# Fitting a nanobody to a ParE-like toxin

A glutamine on a β-strand, with a tyrosine beside it and helical residues close by, marks the binding site on this target, a type II bacterial toxin-antitoxin system ParE-like toxin domain-containing protein. The binder is a nanobody of 125 residues.

Target sequence: MSEGPQNREIDVYQSNRFEKALDKLPEKLQQIVEDEIDKIVDNPELGEQKKGDLSYLRVHKFKLNNQLTLLGYSWVENKIELYLLSLEPHENFYQAQKKAPKS

Starting nanobody: EVQLVESGGGVVQPGGSLRLSCAASGFAISRGDMYWYRQAAGIERELIASIIGGGITNYVDSVKGRFTISRDNSENTMYLQMNSLRAEDTGLYYCAKTRFRSIDGRVQPEDSLHWGQGTLVTVSS

A model of the two together, with the target as the first chain:
Amino acid sequence: MSEGPQNREIDVYQSNRFEKALDKLPEKLQQIVEDEIDKIVDNPELGEQKKGDLSYLRVHKFKLNNQLTLLGYSWVENKIELYLLSLEPHENFYQAQKKAPKS
Amino acid sequence: EVQLVESGGGVVQPGGSLRLSCAASGFAISRGDMYWYRQAAGIERELIASIIGGGITNYVDSVKGRFTISRDNSENTMYLQMNSLRAEDTGLYYCAKTRFRSIDGRVQPEDSLHWGQGTLVTVSS
């Protein structure tokens, strides 16, 4: 009946954290973020899945106003639900892998 | 580009009915929460109706029982059926949408919404 992983409409939600991060961007930059979200909606496994206790989290990297930016999200396949969780510059994510200073 | 275009406003007698439409383009209306606001002259814009999530509707007390919000996903259009209209219903009616659904179903801040241009409803004898 349905094609692919229930390829009808994915229910897309946003956290308050994501909403606030997006809202403070200029409109042109908001559109860039929304275009990247469309890529995730077309392929929810696009972002790199984190390991261990954070395996619920995927991270999509993209350029926003010459700054490498990370969009954190979760894809709940059995419910066909996508959760937009965070939007932040890559330097804030930098510390997750090494002893990088907090930016 | 996300666009919302309201239509259906006009002049109507007290007790009459109007049906407002909000045609959307650039997004599927099923992916976001949708709102109707109205603004009377000299007053701040007020939320009057919402349709959220899987179709949960909410209304302010002043319009409950008289107004019905609905959407038709196949036409990508939201509606507001207004019955038993009163003089105090006169104003500019706006549709608005969120970019994405709220996790907790709460009404999102006005500065985070996409807005239409409004359609004028005048209730006068």

Every complex here is modelled, and every binding outcome is predicted rather than measured. Numbering runs sequentially along each chain, without an antibody scheme.

The glutamine is the target's Gln14, and the nanobody's third binding loop, CDR3, lies along its strand. All mutations are in the nanobody. Each mutant is compared with the template, meaning the best design up to that point.

## Trp100 and Gln101

What happens to binding with tryptophan in place of Phe100 and glutamine in place of Arg101?

Prediction: It likely stays put, and the template is unchanged.

Both positions are in CDR3. Tryptophan, like phenylalanine, rests against the target's Val12, Gln14, Ile37 and Leu84. Glutamine keeps arginine's backbone hydrogen bonds to target Val12 and Gln14 but gives up its salt bridge to Asp11. The binder's Arg99 also loses its bridge to target Asp23. Neither bridge seems essential, although the mutations could offset each other.

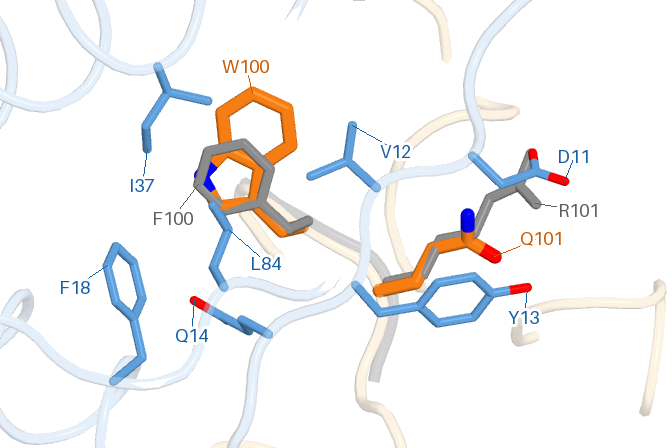
Tryptophan in place of Phe100 and glutamine in place of Arg101, old side chains gray and new ones orange, with target residues including Asp11, Val12 and Ile37 in blue. The close-ups each come from a single predicted structure, whose polar contacts are dashed; only those that persist from model to model count as bonds in the text.

## Thr100

How is binding affected by threonine in place of Phe100?

Prediction: Negatively, so Phe100 stays.

The phenylalanine ring occupies a largely hydrophobic patch formed by target Val12, Gln14, Ile37 and Leu84. Threonine is probably too small and polar to fill it, though this mutant cannot be placed reliably on the target.

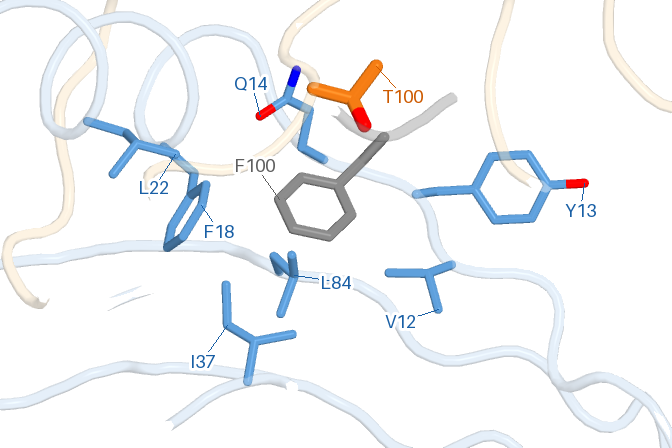
Threonine in place of Phe100, laid onto the template's pose near target Val12, Ile37 and Leu84.

## Leu101

Leucine in place of Arg101: good idea or bad idea for binding?

Prediction: Good idea; computed affinity rises sharply, and this mutant becomes the template.

Leucine preserves the backbone hydrogen bonds to target Val12 and Gln14, and its side chain lies across Asp11, Val12 and Tyr13. The salt bridge to Asp11 disappears, as do the bonds from the binder's Arg106 to target Asn16 and Glu19. Close nonpolar packing on this strand appears to be worth more than charge pairing, perhaps because charged groups pay to shed their water.

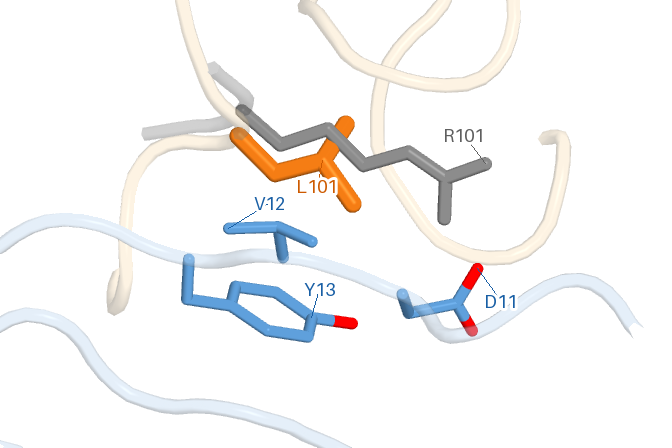
Leucine in place of Arg101, with target Asp11, Val12 and Tyr13.

## Gly101 and Arg112

With glycine in place of Leu101 and arginine in place of Ser112, how does the mutant bind compared with the template?

Prediction: It is expected to bind far more weakly, and is set aside.

The model yields no dependable complex. Glycine removes the side chain covering the strand, while arginine replaces a CDR3 serine that hydrogen-bonds to target Glu19 and touches Asp23. Either change could be responsible.

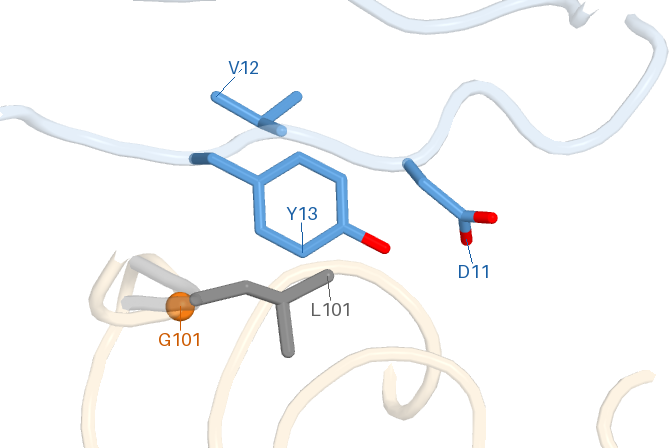
Glycine in place of Leu101, with target Asp11, Val12 and Tyr13.

## Pro108

Would proline in place of Gln108 leave the nanobody binding any differently from the template?

Prediction: No, essentially no differently, so the template keeps Gln108.

This CDR3 glutamine hydrogen-bonds to target Gln14, whereas proline only grazes Glu19. The binder's Ser112 also loses its hydrogen bond to target Glu19. These two bonds apparently contribute little on balance.

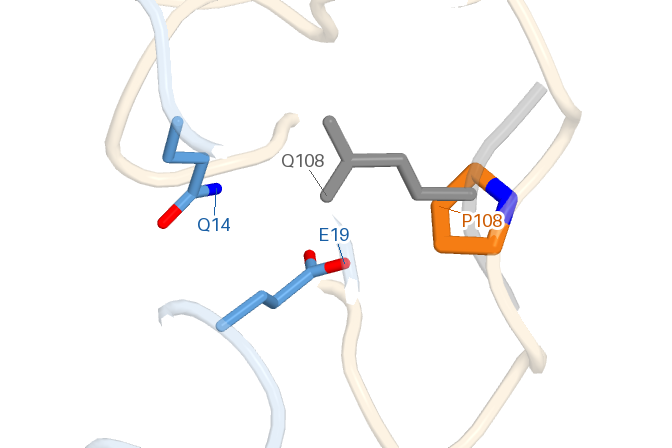
Proline in place of Gln108, with target Gln14 and Glu19.

## Lys28 and Pro108

What happens to binding with lysine in place of Ala28 and proline in place of Gln108?

Prediction: It likely goes up, and both mutations enter the template.

Ala28, in CDR1, has no lasting contact with the target, but the longer, positive lysine forms a salt bridge with target Glu9. Proline behaves as before. Since proline alone is neutral on the same template, the gain most plausibly comes from lysine.

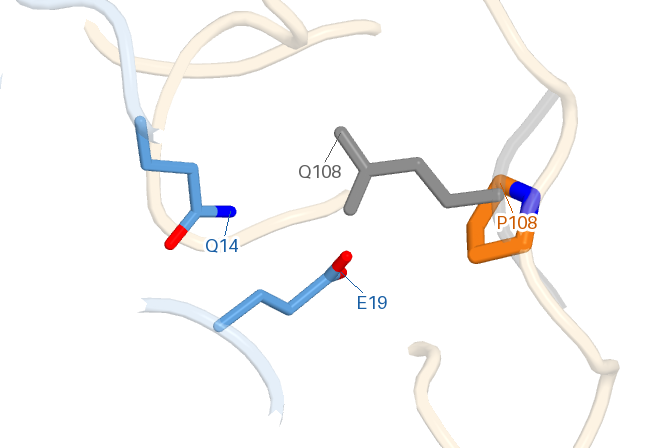
Proline in place of Gln108 in the double mutant, with target Gln14 and Glu19.

## Val99 and Leu104

How is binding affected by valine in place of Arg99 and leucine in place of Asp104?

Prediction: Very negatively; neither is kept.

In the template's CDR3, Arg99 forms salt bridges with target Asp23 and Glu34 and a hydrogen bond with Gln30, while Asp104 hydrogen-bonds to target Asn16. Hydrocarbon side chains can make none of these bonds, which may be why no trustworthy pose emerges.

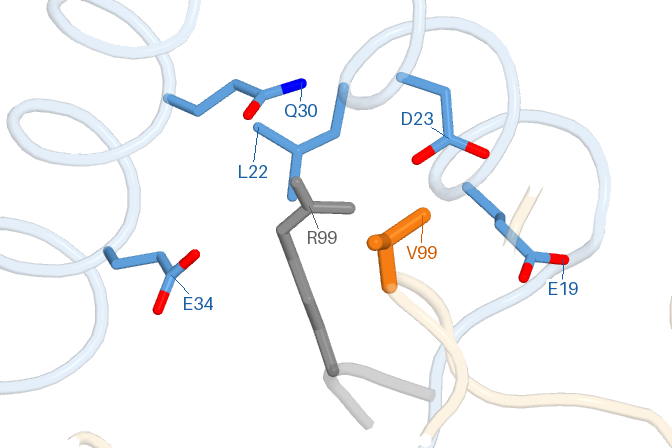
Valine in place of Arg99, laid onto the template's pose near target Asp23, Gln30 and Glu34.

## Leu99 and His106

Leucine in place of Arg99 and histidine in place of Arg106: good idea or bad idea for binding?

Prediction: Bad idea; modelled binding drops steeply, and the template stands.

Leucine sits against target Leu22 and Glu34 but lacks arginine's salt bridges and hydrogen bond. Further along CDR3, histidine gains hydrogen bonds to target Asn16 and Glu19, where Arg106 only brushes Asn16. The contacts point toward the loss of Arg99 as the cost, although the pair does not isolate it.

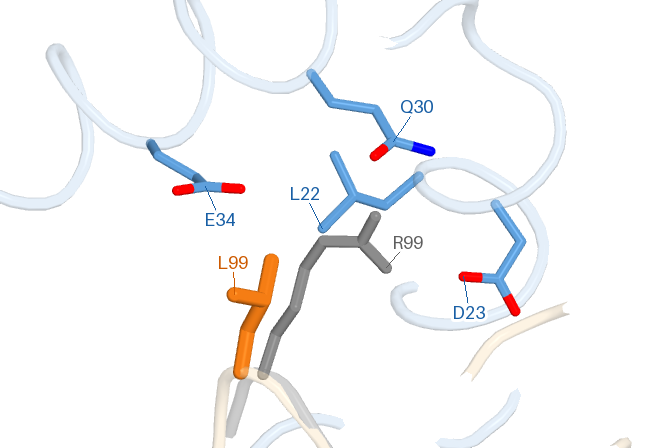
Leucine in place of Arg99, with target Leu22, Asp23, Gln30 and Glu34.

## Val103 and Tyr112

With valine in place of Ile103 and tyrosine in place of Ser112, how does the mutant bind compared with the template?

Prediction: It is expected to bind more tightly, and becomes the template.

In CDR3, valine retains isoleucine's backbone hydrogen bond to target Gln14 and its packing against Gln14, Ser15 and Tyr83, and also meets Tyr13. Tyrosine trades serine's hydrogen bond to target Asp23 for packing against Glu19 and Asp23, and the binder's Arg99 loses its bridge to Asp23. Broader surface contact may explain the gain, but neither mutation can claim it alone.

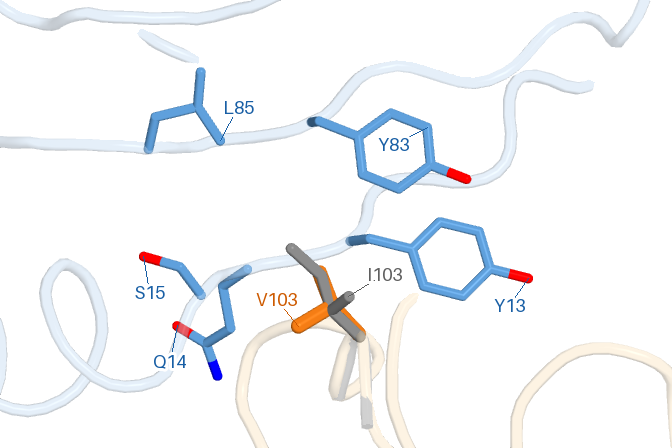
Valine in place of Ile103, with target Tyr13, Gln14, Ser15 and Tyr83.

## Leu53 and Tyr100

Would leucine in place of Gly53 and tyrosine in place of Phe100 leave the nanobody binding any differently?

Prediction: Yes, far more weakly, so both are dropped.

Gly53, in CDR2, just reaches target Tyr13, and a leucine there may be crowded. Tyrosine would bring a hydroxyl into the hydrophobic patch around target Ile37 and Leu84. Without a reliable structure, both explanations remain conjecture.

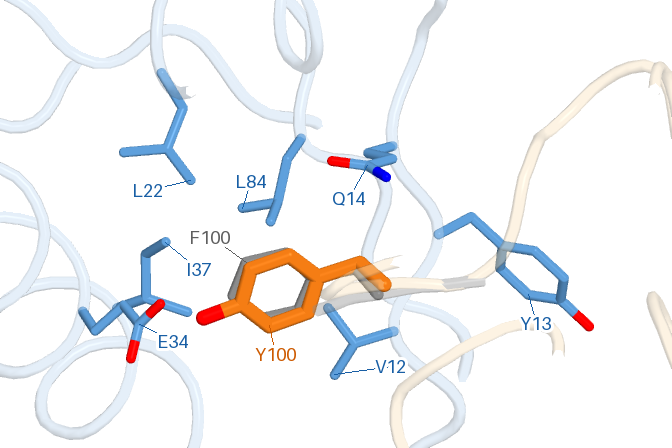
Tyrosine in place of Phe100, with target Val12, Gln14, Ile37 and Leu84.

## Thr100 on the current template

What happens to binding when this template takes threonine in place of Phe100?

Prediction: It likely goes down a long way, and Phe100 remains.

Here phenylalanine fills its usual patch and also makes a backbone hydrogen bond to target Gln14. The threonine mutant again has no convincing pose. Losses on two templates suggest that the large ring itself matters.

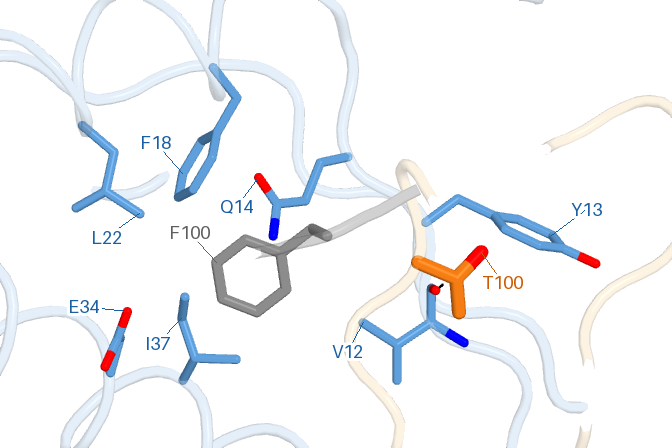
Threonine in place of Phe100, with target Val12, Gln14, Phe18 and Ile37.

## Glu101 and Asn111

How is binding affected by glutamate in place of Leu101 and asparagine in place of Asp111?

Prediction: Negatively, by a wide margin; the template holds.

Glutamate would put a negative charge beside target Asp11, where leucine packs. Asp111, in CDR3, makes only glancing contact with target Asp23. Repulsion at position 101 is a reasonable guess, but the mutant's placement is uncertain and the two effects cannot be separated.

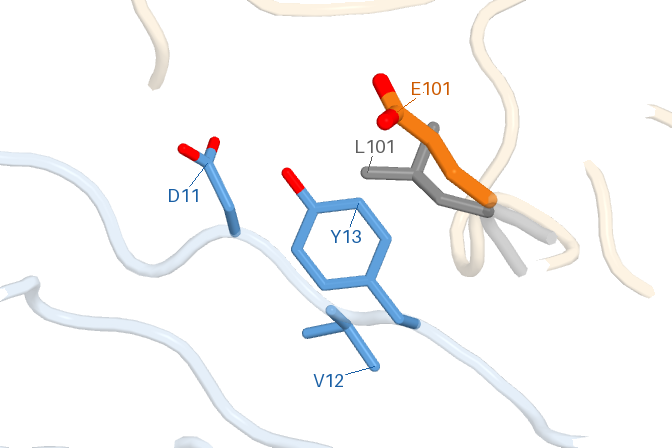
Glutamate in place of Leu101, with target Asp11, Val12 and Tyr13.

## Tyr99

Tyrosine in place of Arg99: good idea or bad idea for binding?

Prediction: Bad idea; computed binding falls sharply, so Arg99 stays.

Arginine lies against target Leu22 and Glu34, hydrogen-bonds to Gln30 and pairs its charge with Glu34. Tyrosine offers neither the charge nor the flexibility, and no clear binding arrangement emerges. This single mutation supports the inference that these helical residues favor arginine.

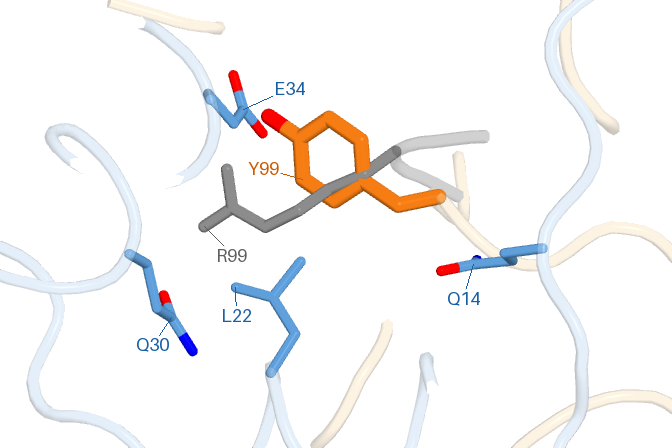
Tyrosine in place of Arg99, laid onto the template's pose near target Leu22, Gln30 and Glu34.

## Arg98 and Arg102

With arginine in place of both Thr98 and Ser102, how does the mutant bind compared with the template?

Prediction: It is expected to bind much more weakly, and is not carried forward.

These small CDR3 residues only skim the target, Thr98 at Gln14 and Glu19, and Ser102 at Tyr13 and Gln14. Such light contacts do not explain the loss, and the mutant's pose is unresolved. Bulky arginines might distort the loop.

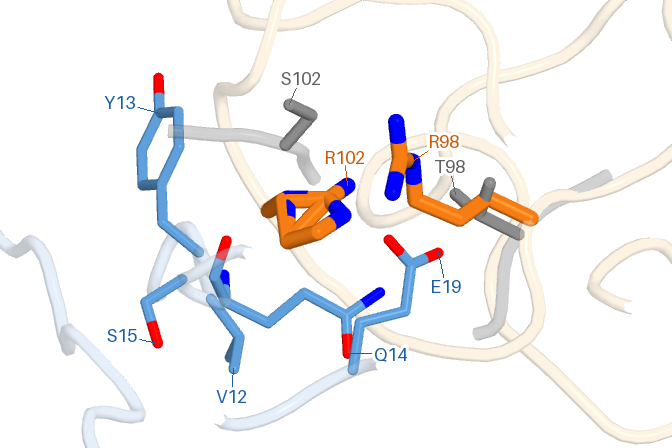
Arginine in place of Thr98 and Ser102, laid onto the template's pose near target Tyr13, Gln14 and Glu19.

## Ser104

Would serine in place of Asp104 leave the nanobody binding any differently?

Prediction: Yes, far more weakly, and Asp104 is retained.

Aspartate hydrogen-bonds to target Asn16. The shorter, neutral serine may not reach it, though there is no dependable structure to check. One bond seems little for so large a loss, so aspartate may also help shape CDR3.

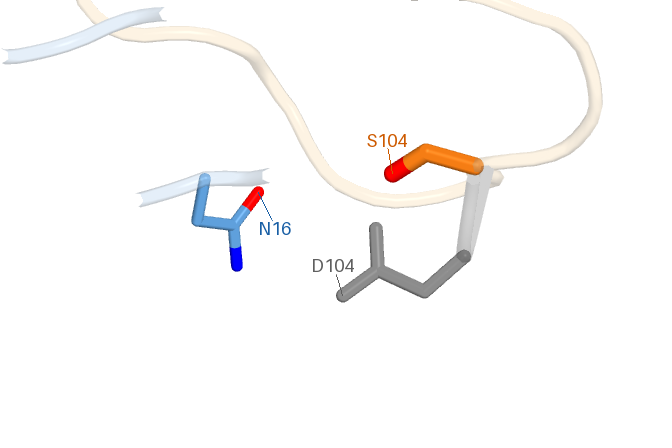
Serine in place of Asp104, laid onto the template's pose near target Asn16.

## Phe31 and Glu112

What happens to binding with phenylalanine in place of Arg31 and glutamate in place of Tyr112?

Prediction: It likely falls steeply, leaving the template unchanged.

Arg31, in CDR1, touches target Val12 and forms a salt bridge with Asp38 that phenylalanine cannot make. Glutamate at 112 would face the target's acidic Glu19 and Asp23. Both changes look electrostatically unfavorable, but the complex is too uncertain to confirm either.

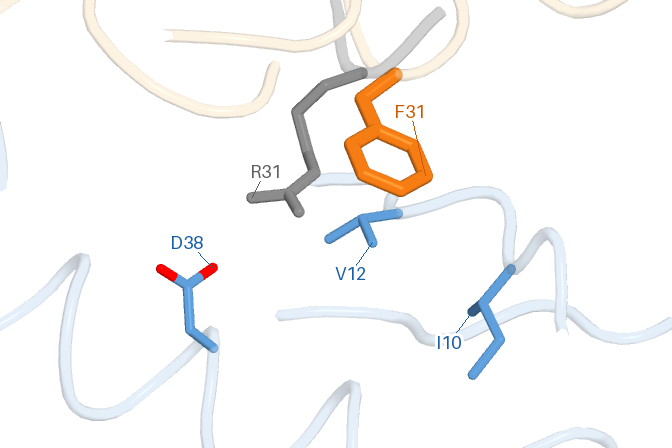
Phenylalanine in place of Arg31, laid onto the template's pose near target Ile10, Val12 and Asp38.

## Leu99 and Asn112

How is binding affected by leucine in place of Arg99 and asparagine in place of Tyr112?

Prediction: Very negatively; neither mutation is adopted.

The mutant cannot be positioned with confidence. Leucine would forfeit the polar bonds to target Gln30 and Glu34, and asparagine would probably cover less of Glu19 and Asp23 than the tyrosine ring does.

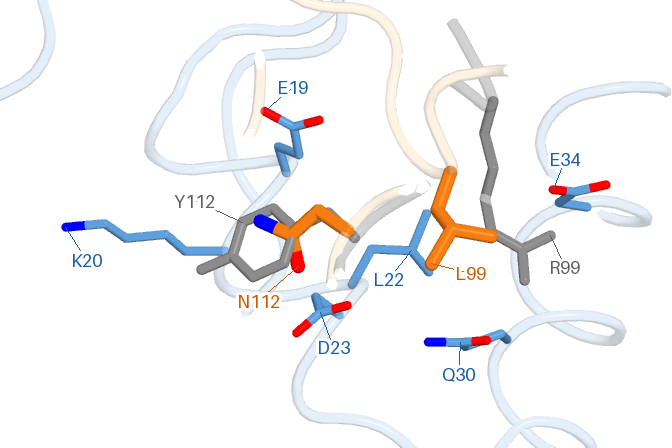
Leucine in place of Arg99 and asparagine in place of Tyr112, laid onto the template's pose near target Glu19, Asp23, Gln30 and Glu34.

## Tyr31 and Val100

Tyrosine in place of Arg31 and valine in place of Phe100: good idea or bad idea for binding?

Prediction: Bad idea; modelled binding drops greatly, and the template stands.

Tyrosine lacks the charge to pair with target Asp38. Valine is hydrophobic but may be too short to span target Val12, Ile37 and Leu84. No reliable pose results, and either mutation could contribute.

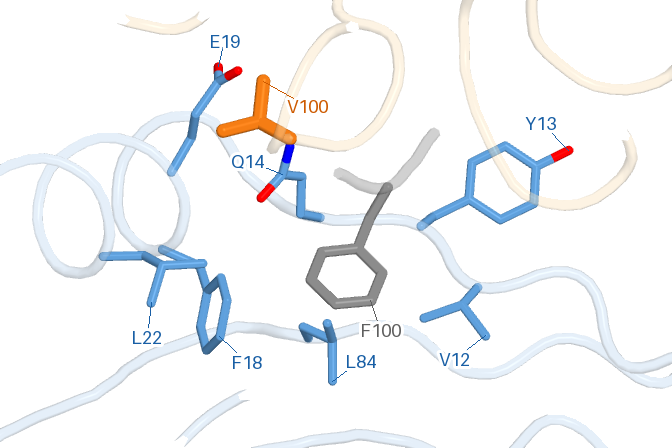
Valine in place of Phe100, laid onto the template's pose near target Val12, Gln14 and Leu84.

## The design with Lys28, Leu101, Val103, Pro108 and Tyr112

The best design of the series carries these five mutations. Its interface is modelled with confidence, and it is predicted to bind far better than the starting nanobody.

Final sequence: EVQLVESGGGVVQPGGSLRLSCAASGFKISRGDMYWYRQAAGIERELIASIIGGGITNYVDSVKGRFTISRDNSENTMYLQMNSLRAEDTGLYYCAKTRFLSVDGRVPPEDYLHWGQGTLVTVSS

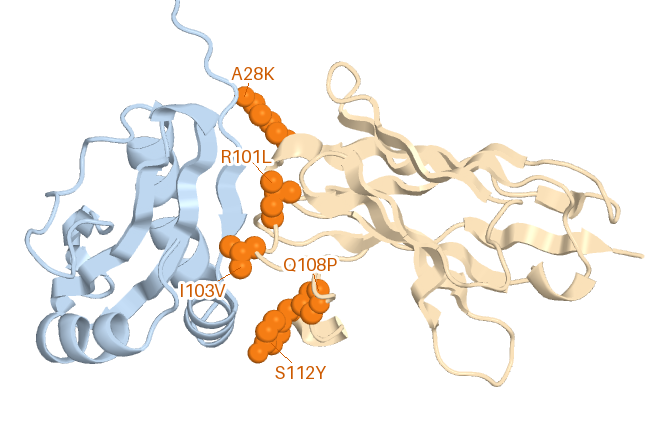
The whole final complex, target pale blue and nanobody pale orange, with side chains that differ from the start as orange spheres.

## What this target wants

The predictions favor a CDR3 that pairs its backbone with target Val12 and Gln14 and covers that strand with nonpolar side chains: a large hydrophobic ring at 100, leucine at 101 and a branched residue such as valine at 103.

Around this core, they favor the binder's Arg99 against target Gln30 and Glu34, and its Asp104 against target Asn16. Arg31 near target Asp38 and Tyr112 over target Glu19 and Asp23 are supported only by paired mutations. Lys28 appears helpful, although its bridge to target Glu9 is not among the final model's main contacts.

The predictions argue against small side chains at 100, uncharged replacements for Arg99 and serine at 104. More tentatively, they disfavor glycine at 101, acidic residues at 101 or 112, and added bulk at 53, 98 or 102.